The target was a KEOPS complex subunit from Thermoprotei.

Target sequence: MRFSVIINLGLDDVDTAKAVSNALRPDDTDVPEGFSLKNYVINNSLIYVVNAVIDDSKKILTLNNVVDDILRHIILALSSIKSSR

Starting binder: SREARSAKLEKAFLAIADWIFGPLPPNAPAPPPPPGGVTITLHAEDDDGNEREMPVRMSLEELERRLAARAAQ

Predicted structure:
């Protein structure tokens, strides 16, 4: 089974979207086997895509942890950007 | 069987959707979020061509609230 989690974050301007994108850029060495993490900036939006091949129940937990971690880093990055302004 | 594989996709999809979204919102679509909102879409497919998809929209404030509640569990 193949799963995709697509996070579309609407931001105030493209510079904010780029700042969040750079803060969230995945490290290839930390990506679990069977997982693919990428993000893009399109206009004022950050698009973060997680793709996963789920062949057992342990990978369901891994996907949940990966998504949860990404969402928490999004909140932290936005808080950091807001504080610096 | 195909029925068993289709049920397997359904079960896995709902488990992941319940984790990501928490208690699912009412079936009525939320109004479009203001700038600074988020849409999270879960999509799944198997080798038999069965597909499930669920887009959920929320504000960043609601997202933060859900993440905080999950950390407290």
């Amino acid at each position: 089974m193949r799963f995709s989690v697509i996070i579309n974050l609407g931001l105030d301007d493209v510079d904010t979207a780029k700042a969040v994108s750079n803060a969230l850029r995945p490290d290839d060495t930390d990506v679990p086997e069977g997982f693919s993490l990428k993000n893009y900036v399109i206009n004022n939006s950050l698009i973060y895509v997680v793709n996963a091949v789920i062949d057992d129940s342990k990978k369901i937990l891994t996907l949940n942890n990966v998504v949860d971690d990404i969402l928490r880093h999004i909140i932290l990055a936005l808080s950091s950007i807001k504080s610096s302004r | 069987s195909r029925e068993a594989r289709s049920a397997k996709l359904e079960k896995a999809f709902l488990a992941i959707a319940d984790w990501i979204f928490g208690p699912l919102p009412p079936n009525a679509p939320a109004p479009p979020p203001p700038p600074g909102g988020v849409t999270i879409t879960l999509h799944a497919e198997d080798d038999d061509g069965n597909e499930r998809e669920m887009p959920v929209r929320m504000s960043l404030e609601e997202l933060e609230r859900r993440l905080a509640a999950r950390a407290a569990q």

All structures and outcomes were computed rather than measured, with each effect judged by comparing predicted interfaces.

## Trial 1: W19F

W19F, in the binder's first helix, improved predicted binding. The tryptophan had rested against N64 in a target helix, and the phenylalanine kept that contact while adding target D68. The smaller aromatic ring may have fitted this surface more closely. This variant became the working design.

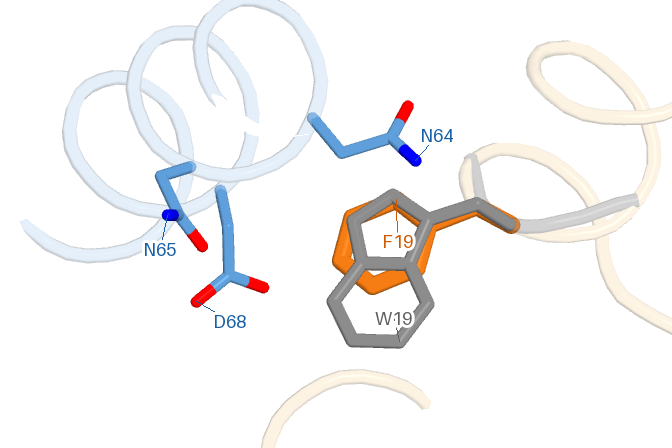
W19F beside target N64, N65 and D68, with the old side chain in gray, the new one in orange and target residues in blue. Dashes in these pictures mark polar contacts in a single prediction; the text goes by what most predictions agree on, which may be fewer bonds.

## Trial 2: T41V/E45D

T41V/E45D left predicted binding essentially unchanged and was not kept. Both positions lay on the binder's strand and retained their backbone hydrogen bonds, to target I6 and R2 respectively. Such bonds do not directly involve side chains, which may explain the tolerance. The shorter aspartate also preserved the packing and salt bridge with R2, although binder I20 lost contact with target V5.

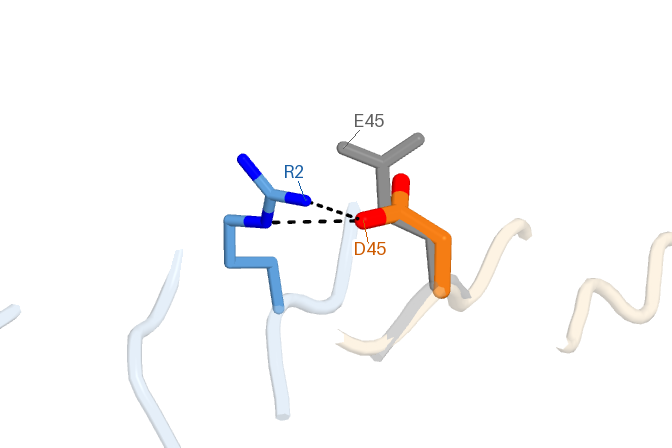
E45D beside target R2.

## Trial 3: A44V

With A44V in the strand, the binder ranked lower. The alanine had touched target F3, and the valine reached both F3 and M1. However, binder A12 and F13 lost their contacts with F3, and binder E45 stopped packing against target R2. The branched side chain probably crowded a site shared by several residues.

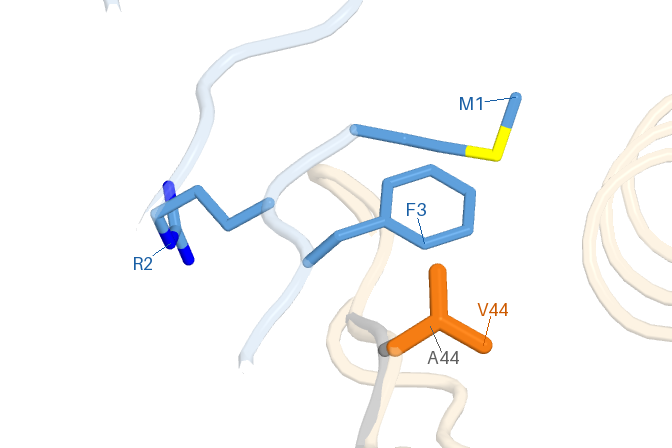
A44V with target M1, R2 and F3.

## Trial 4: F13W/I40A/L60F

Predicted binding fell sharply with F13W/I40A/L60F. In the first helix, tryptophan only grazed target F3, where phenylalanine had packed. In the strand, alanine gave up the isoleucine's packing against target I7 and L71. F60, in the second helix, kept target L9 and L78 and added L11, while binder E45 lost its salt bridge with target R2. Lost hydrophobic packing was a plausible cause, but no single swap could be blamed.

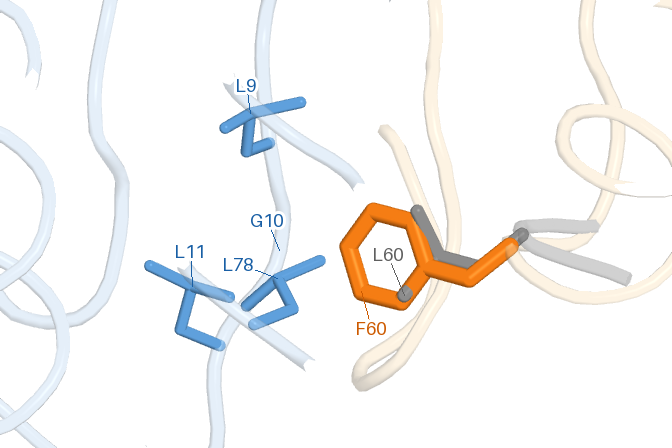
L60F among target L9, G10, L11 and L78.

## Trial 5: L67R

L67R, in the second helix, gave a poorer predicted binder. The leucine had lain against target L71 and R72, with a hydrogen bond from its backbone to R72. Arginine kept L71, reached I75 and formed a salt bridge with target D68, but lost both interactions with R72. The new charge pair apparently did not compensate for the leucine's fit.

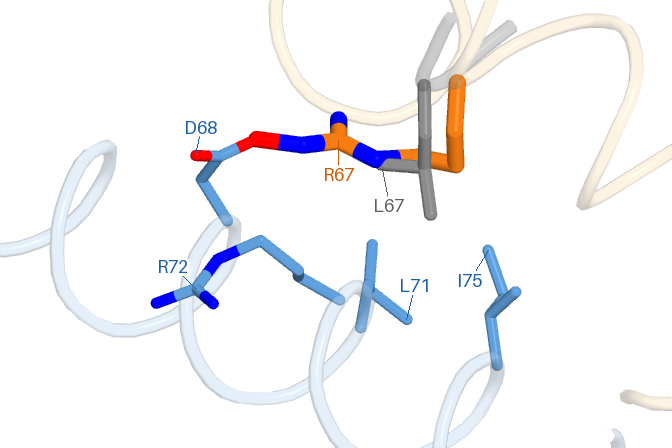
L67R with target D68, L71, R72 and I75.

## Trial 6: L42P/E45T/L63F

The L42P/E45T/L63F variant ranked far below the working design. Threonine kept the backbone hydrogen bond to target R2 but lost the glutamate's salt bridge and packing. Proline, like L42 before it, made little target contact, though its ring and lack of an amide hydrogen may have distorted the strand. Consistent with that, binder V38 and I40 lost target L9 and L71, respectively. In the second helix, F63 added target I74 to the leucine's contacts with L71 and I75.

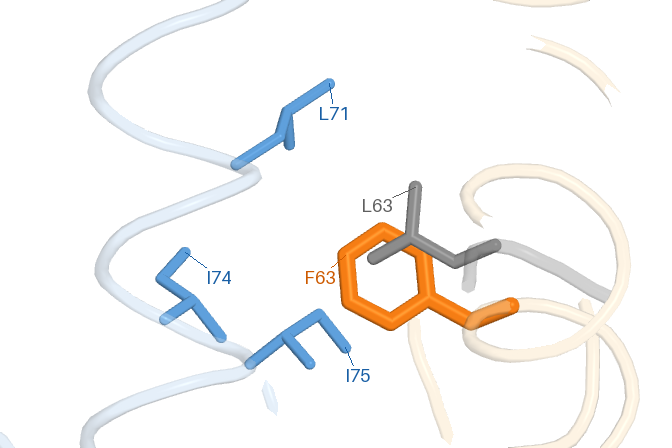
L63F beside target L71, I74 and I75.

## Trial 7: A12Q/F13H

A12Q/F13H greatly reduced predicted binding. Both original residues, in the first helix, had packed against target F3. Glutamine kept target M1 but exchanged F3 for I60, and histidine only brushed F3. Binder K8, F19 and I20 also lost contacts along the helix. The more polar pair seemed poorly suited to covering the target's hydrophobic ring.

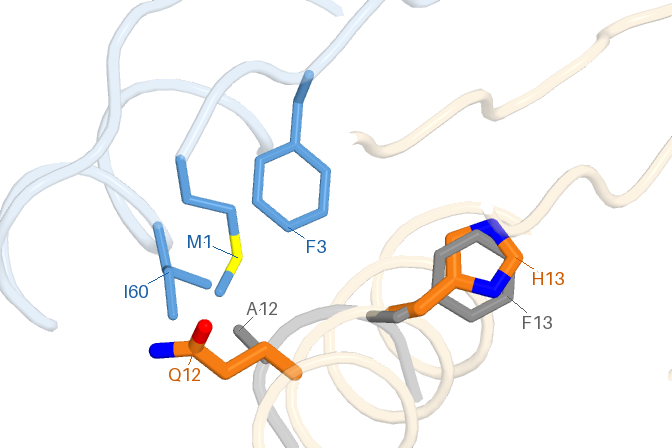
A12Q/F13H with target M1, F3 and I60.

## Trial 8: A15E

After A15E, the binder ranked about the same. The alanine, in the first helix, had made no consistent target contact, and the glutamate scarcely reached target I60. This position probably lay at the rim of the interface, where a charge could remain in water. The swap was not carried forward.

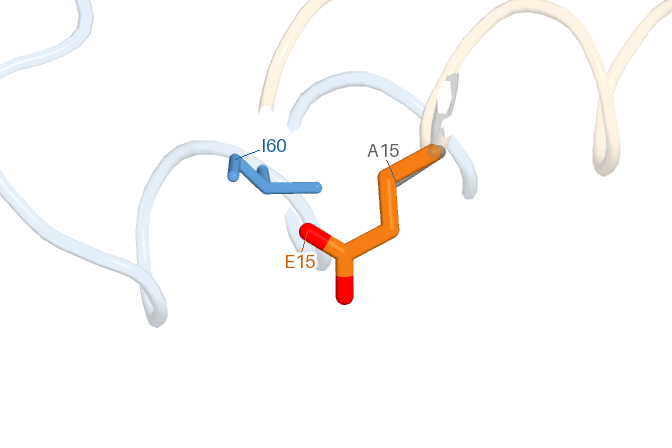
A15E near target I60.

## Trial 9: P35A/T41E/A71F

P35A/T41E/A71F was expected to make a weaker binder. Alanine in the loop lost the proline's contact with target L11, while E41 kept the backbone hydrogen bond to target I6. In the second helix, F71 settled against target R72, which alanine had hardly reached. Binder A12 and V38 also lost target F3 and L9, respectively. These hydrophobic losses may have outweighed the added contact.

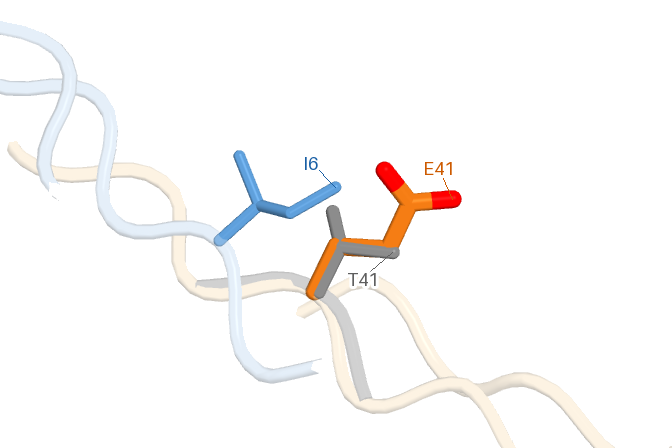
T41E beside target I6.

## Trial 10: L42Q/L67A

L42Q/L67A produced a much poorer predicted binder. Position 42 remained in only marginal contact with the target strand. Alanine at 67 lost the leucine's packing against target L71 and R72, along with the hydrogen bond to R72. Shortening this side chain probably left part of the target helix uncovered, although the polar glutamine could also have contributed.

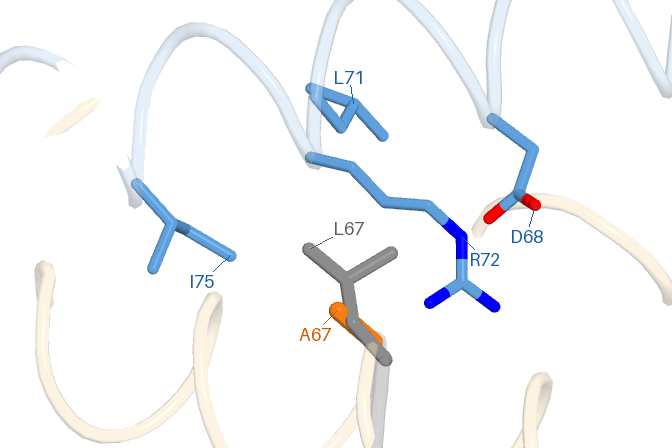
L67A with target D68, L71, R72 and I75.

## Trial 11: L42H

L42H reduced predicted binding. The leucine had only skimmed target F3, S4 and V5, whereas histidine packed against V5. Meanwhile, binder I20 lost target V5 and V67, and binder A12 lost target F3. This suggested that L42 mattered indirectly, perhaps by supporting the hydrophobic packing that positioned the first helix.

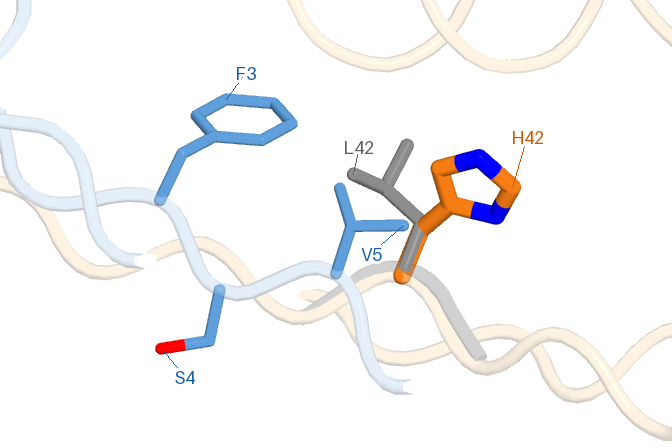
L42H beside target F3, S4 and V5.

## Trial 12: L42V/A44Y/L63V

With L42V/A44Y/L63V, the design ranked far lower. V42 gained packing against target V5, Y44 retained target F3, and V63 retained target L71 and I75. In the first helix, however, binder K8, A12 and F19 lost target M1, F3 and D68, respectively. As with A44V, a larger residue at 44 may have displaced its neighbours, but its effect was not isolated here.

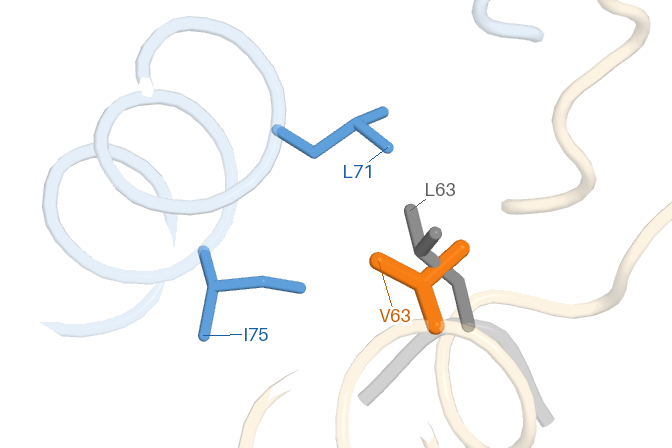
L63V with target L71 and I75.

## Trial 13: L9I/L63D/L67I

L9I/L63D/L67I lowered predicted binding substantially. Binder position 9 still touched target M1. Aspartate at 63 kept target L71 but lost I75, and isoleucine at 67 kept the leucine's packing partners but lost the hydrogen bond to target R72. Placing a charge against a hydrophobic patch was a likely cost, even though binder R66 gained a salt bridge with target D68.

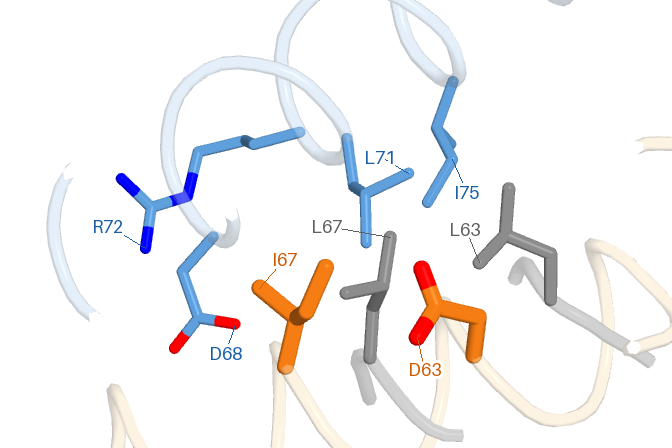
L63D/L67I beside target D68, L71, R72 and I75.

## Trial 14: K8N/I20Y/E64I

The K8N/I20Y/E64I variant was expected to be a much weaker binder. Asparagine lost the lysine's contact with target M1, while I64 retained target I75. Tyrosine at 20 kept target V67 but left V5, packing against target N64 and D68 and hydrogen bonding to their backbones. Its bulk may have shifted the first helix, since binder A12, I16 and F19 all lost contacts.

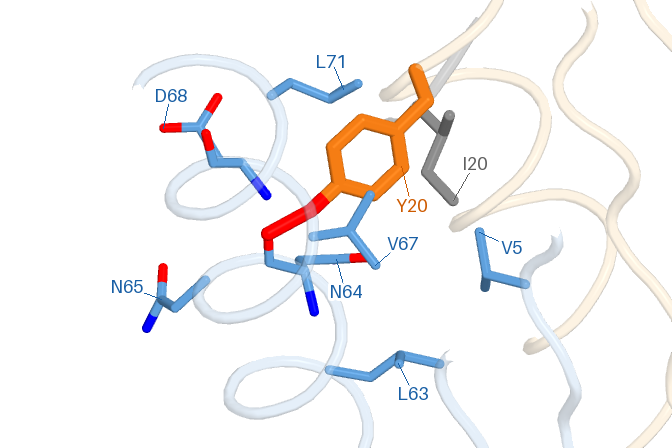
I20Y among target residues including V5, N64, V67 and D68.

## Trial 15: I20L/D46N

I20L/D46N ranked higher and became the working design. Leucine kept the isoleucine's contact with target V67 but lost V5. In the strand, D46 had made only glancing contact with target M1, and N46 did the same with M1 and R2. The contacts did not explain the gain, and neither swap was tested alone.

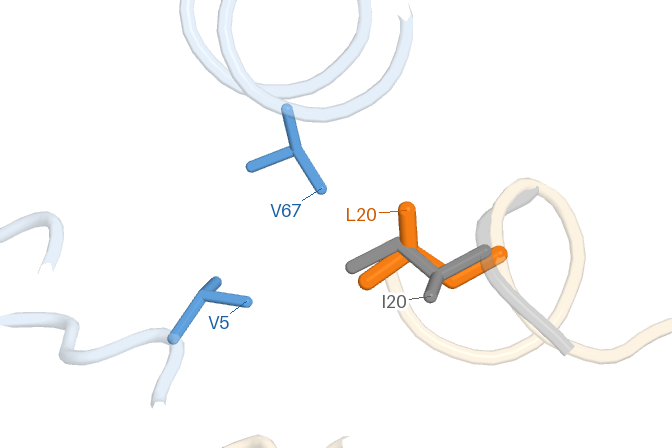
I20L with target V5 and V67.

## Trial 16: G37W/T39D/E64Q

Predicted binding improved with G37W/T39D/E64Q, and all three swaps entered the working design. W37 and D39 preserved the strand's backbone hydrogen bonds to target G10 and N8, and Q64 lay against target I75 as the glutamate had. In the adjoining binder loop, P33 gained target N8 and P35 gained target L11 and D12, while binder I40 and L63 lost target I7 and I75. A better seated loop may have supplied the benefit, though no individual swap could be credited.

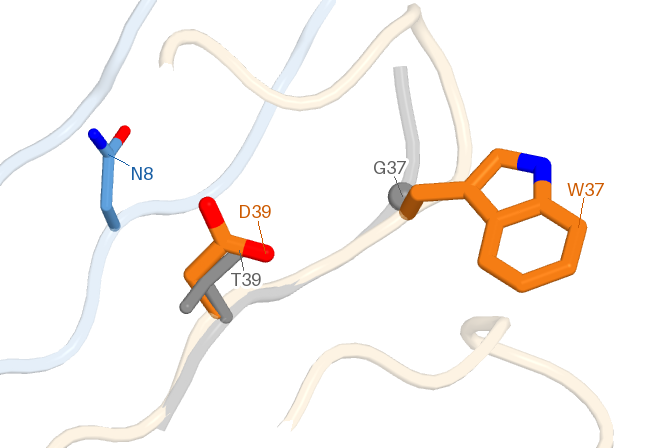
G37W/T39D near target N8.

## Trial 17: V38H

V38H, in the strand, caused a large drop in predicted binding. Both valine and histidine contacted target L9, but the binder's loop prolines lost target N8, L11 and D12, even as binder I40 and L63 regained target I7 and I75. The larger, more polar histidine probably fitted poorly beside the target leucine and disturbed the nearby loop.

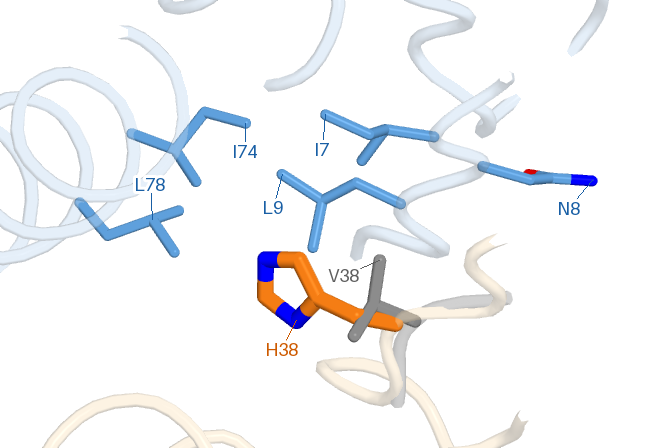
V38H among target I7, N8, L9, I74 and L78.

## Trial 18: F19L/P33T/L42N

F19L/P33T/L42N ranked far lower than the working design. Leucine at 19 kept target N64 but lost D68. Threonine at 33 retained target N8, adding a hydrogen bond to it and a contact with G10, while position 42 still had little target contact. Losing the aromatic ring or making position 42 polar could each have been costly, and the trial did not separate the swaps.

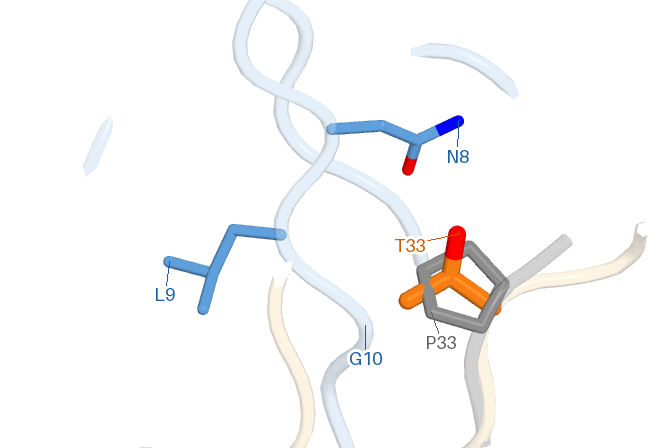
P33T beside target N8, L9 and G10.

## Trial 19: P35L/L42H/L67R

P35L/L42H/L67R gave a far poorer predicted binder. L35 preserved the proline's contacts with target L11 and D12, and H42 packed against target F3. R67 exchanged the leucine's interactions with target R72 for a hydrogen bond to N64 and a salt bridge with D68. Contacts along the binder's first helix also rearranged. L42H and L67R had each ranked lower alone, so both probably contributed.

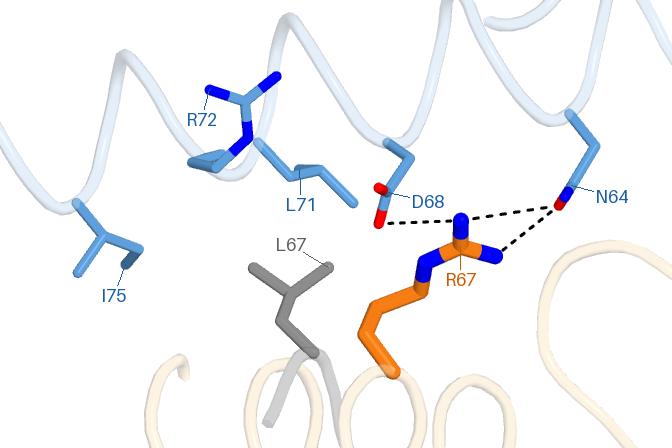
L67R with target N64, D68, L71, R72 and I75.

## What the predictions favored

The best design overall came from trial 16. It carried W19F/I20L/G37W/T39D/D46N/E64Q and ranked far above the starting binder.

Final binder: SREARSAKLEKAFLAIADFLFGPLPPNAPAPPPPPGWVDITLHAENDDGNEREMPVRMSLEELQRRLAARAAQ

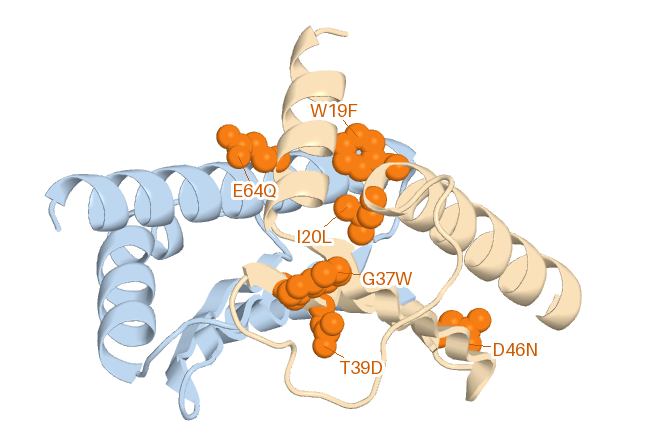
The final complex, with the target in pale blue, the binder in pale orange and side chains that differ from the start as orange spheres.

The predictions favored a binder strand paired through its backbone with target R2 to G10, supported by hydrophobic contacts from two helices. In the first helix, binder A12, F13 and I16 gathered around target F3, joined by a small alanine at strand position 44. Phenylalanine was preferred to tryptophan at 19, the only gain traced to a single swap, and an aliphatic residue at 20 covered target V67. In the second helix, leucines at 60, 63 and 67 covered the patch formed by target L9, L71 and L78.

The higher-ranking binders also kept valine at 38, leucine at 42, the loop prolines at 33 and 35, and acidic residues at 45 and 47 beside target R2. Binder positions 15 and 41 appeared more tolerant.

The predictions argued against extra bulk at binder position 44, histidine at 38 or 42, and arginine at 67. Combined swaps suggested, less certainly, avoiding polar residues at 12, 13 and 63, tyrosine at 20, and alanine at 40 or 67. New hydrogen bonds and salt bridges did not rescue predicted binding in variants that lost established packing.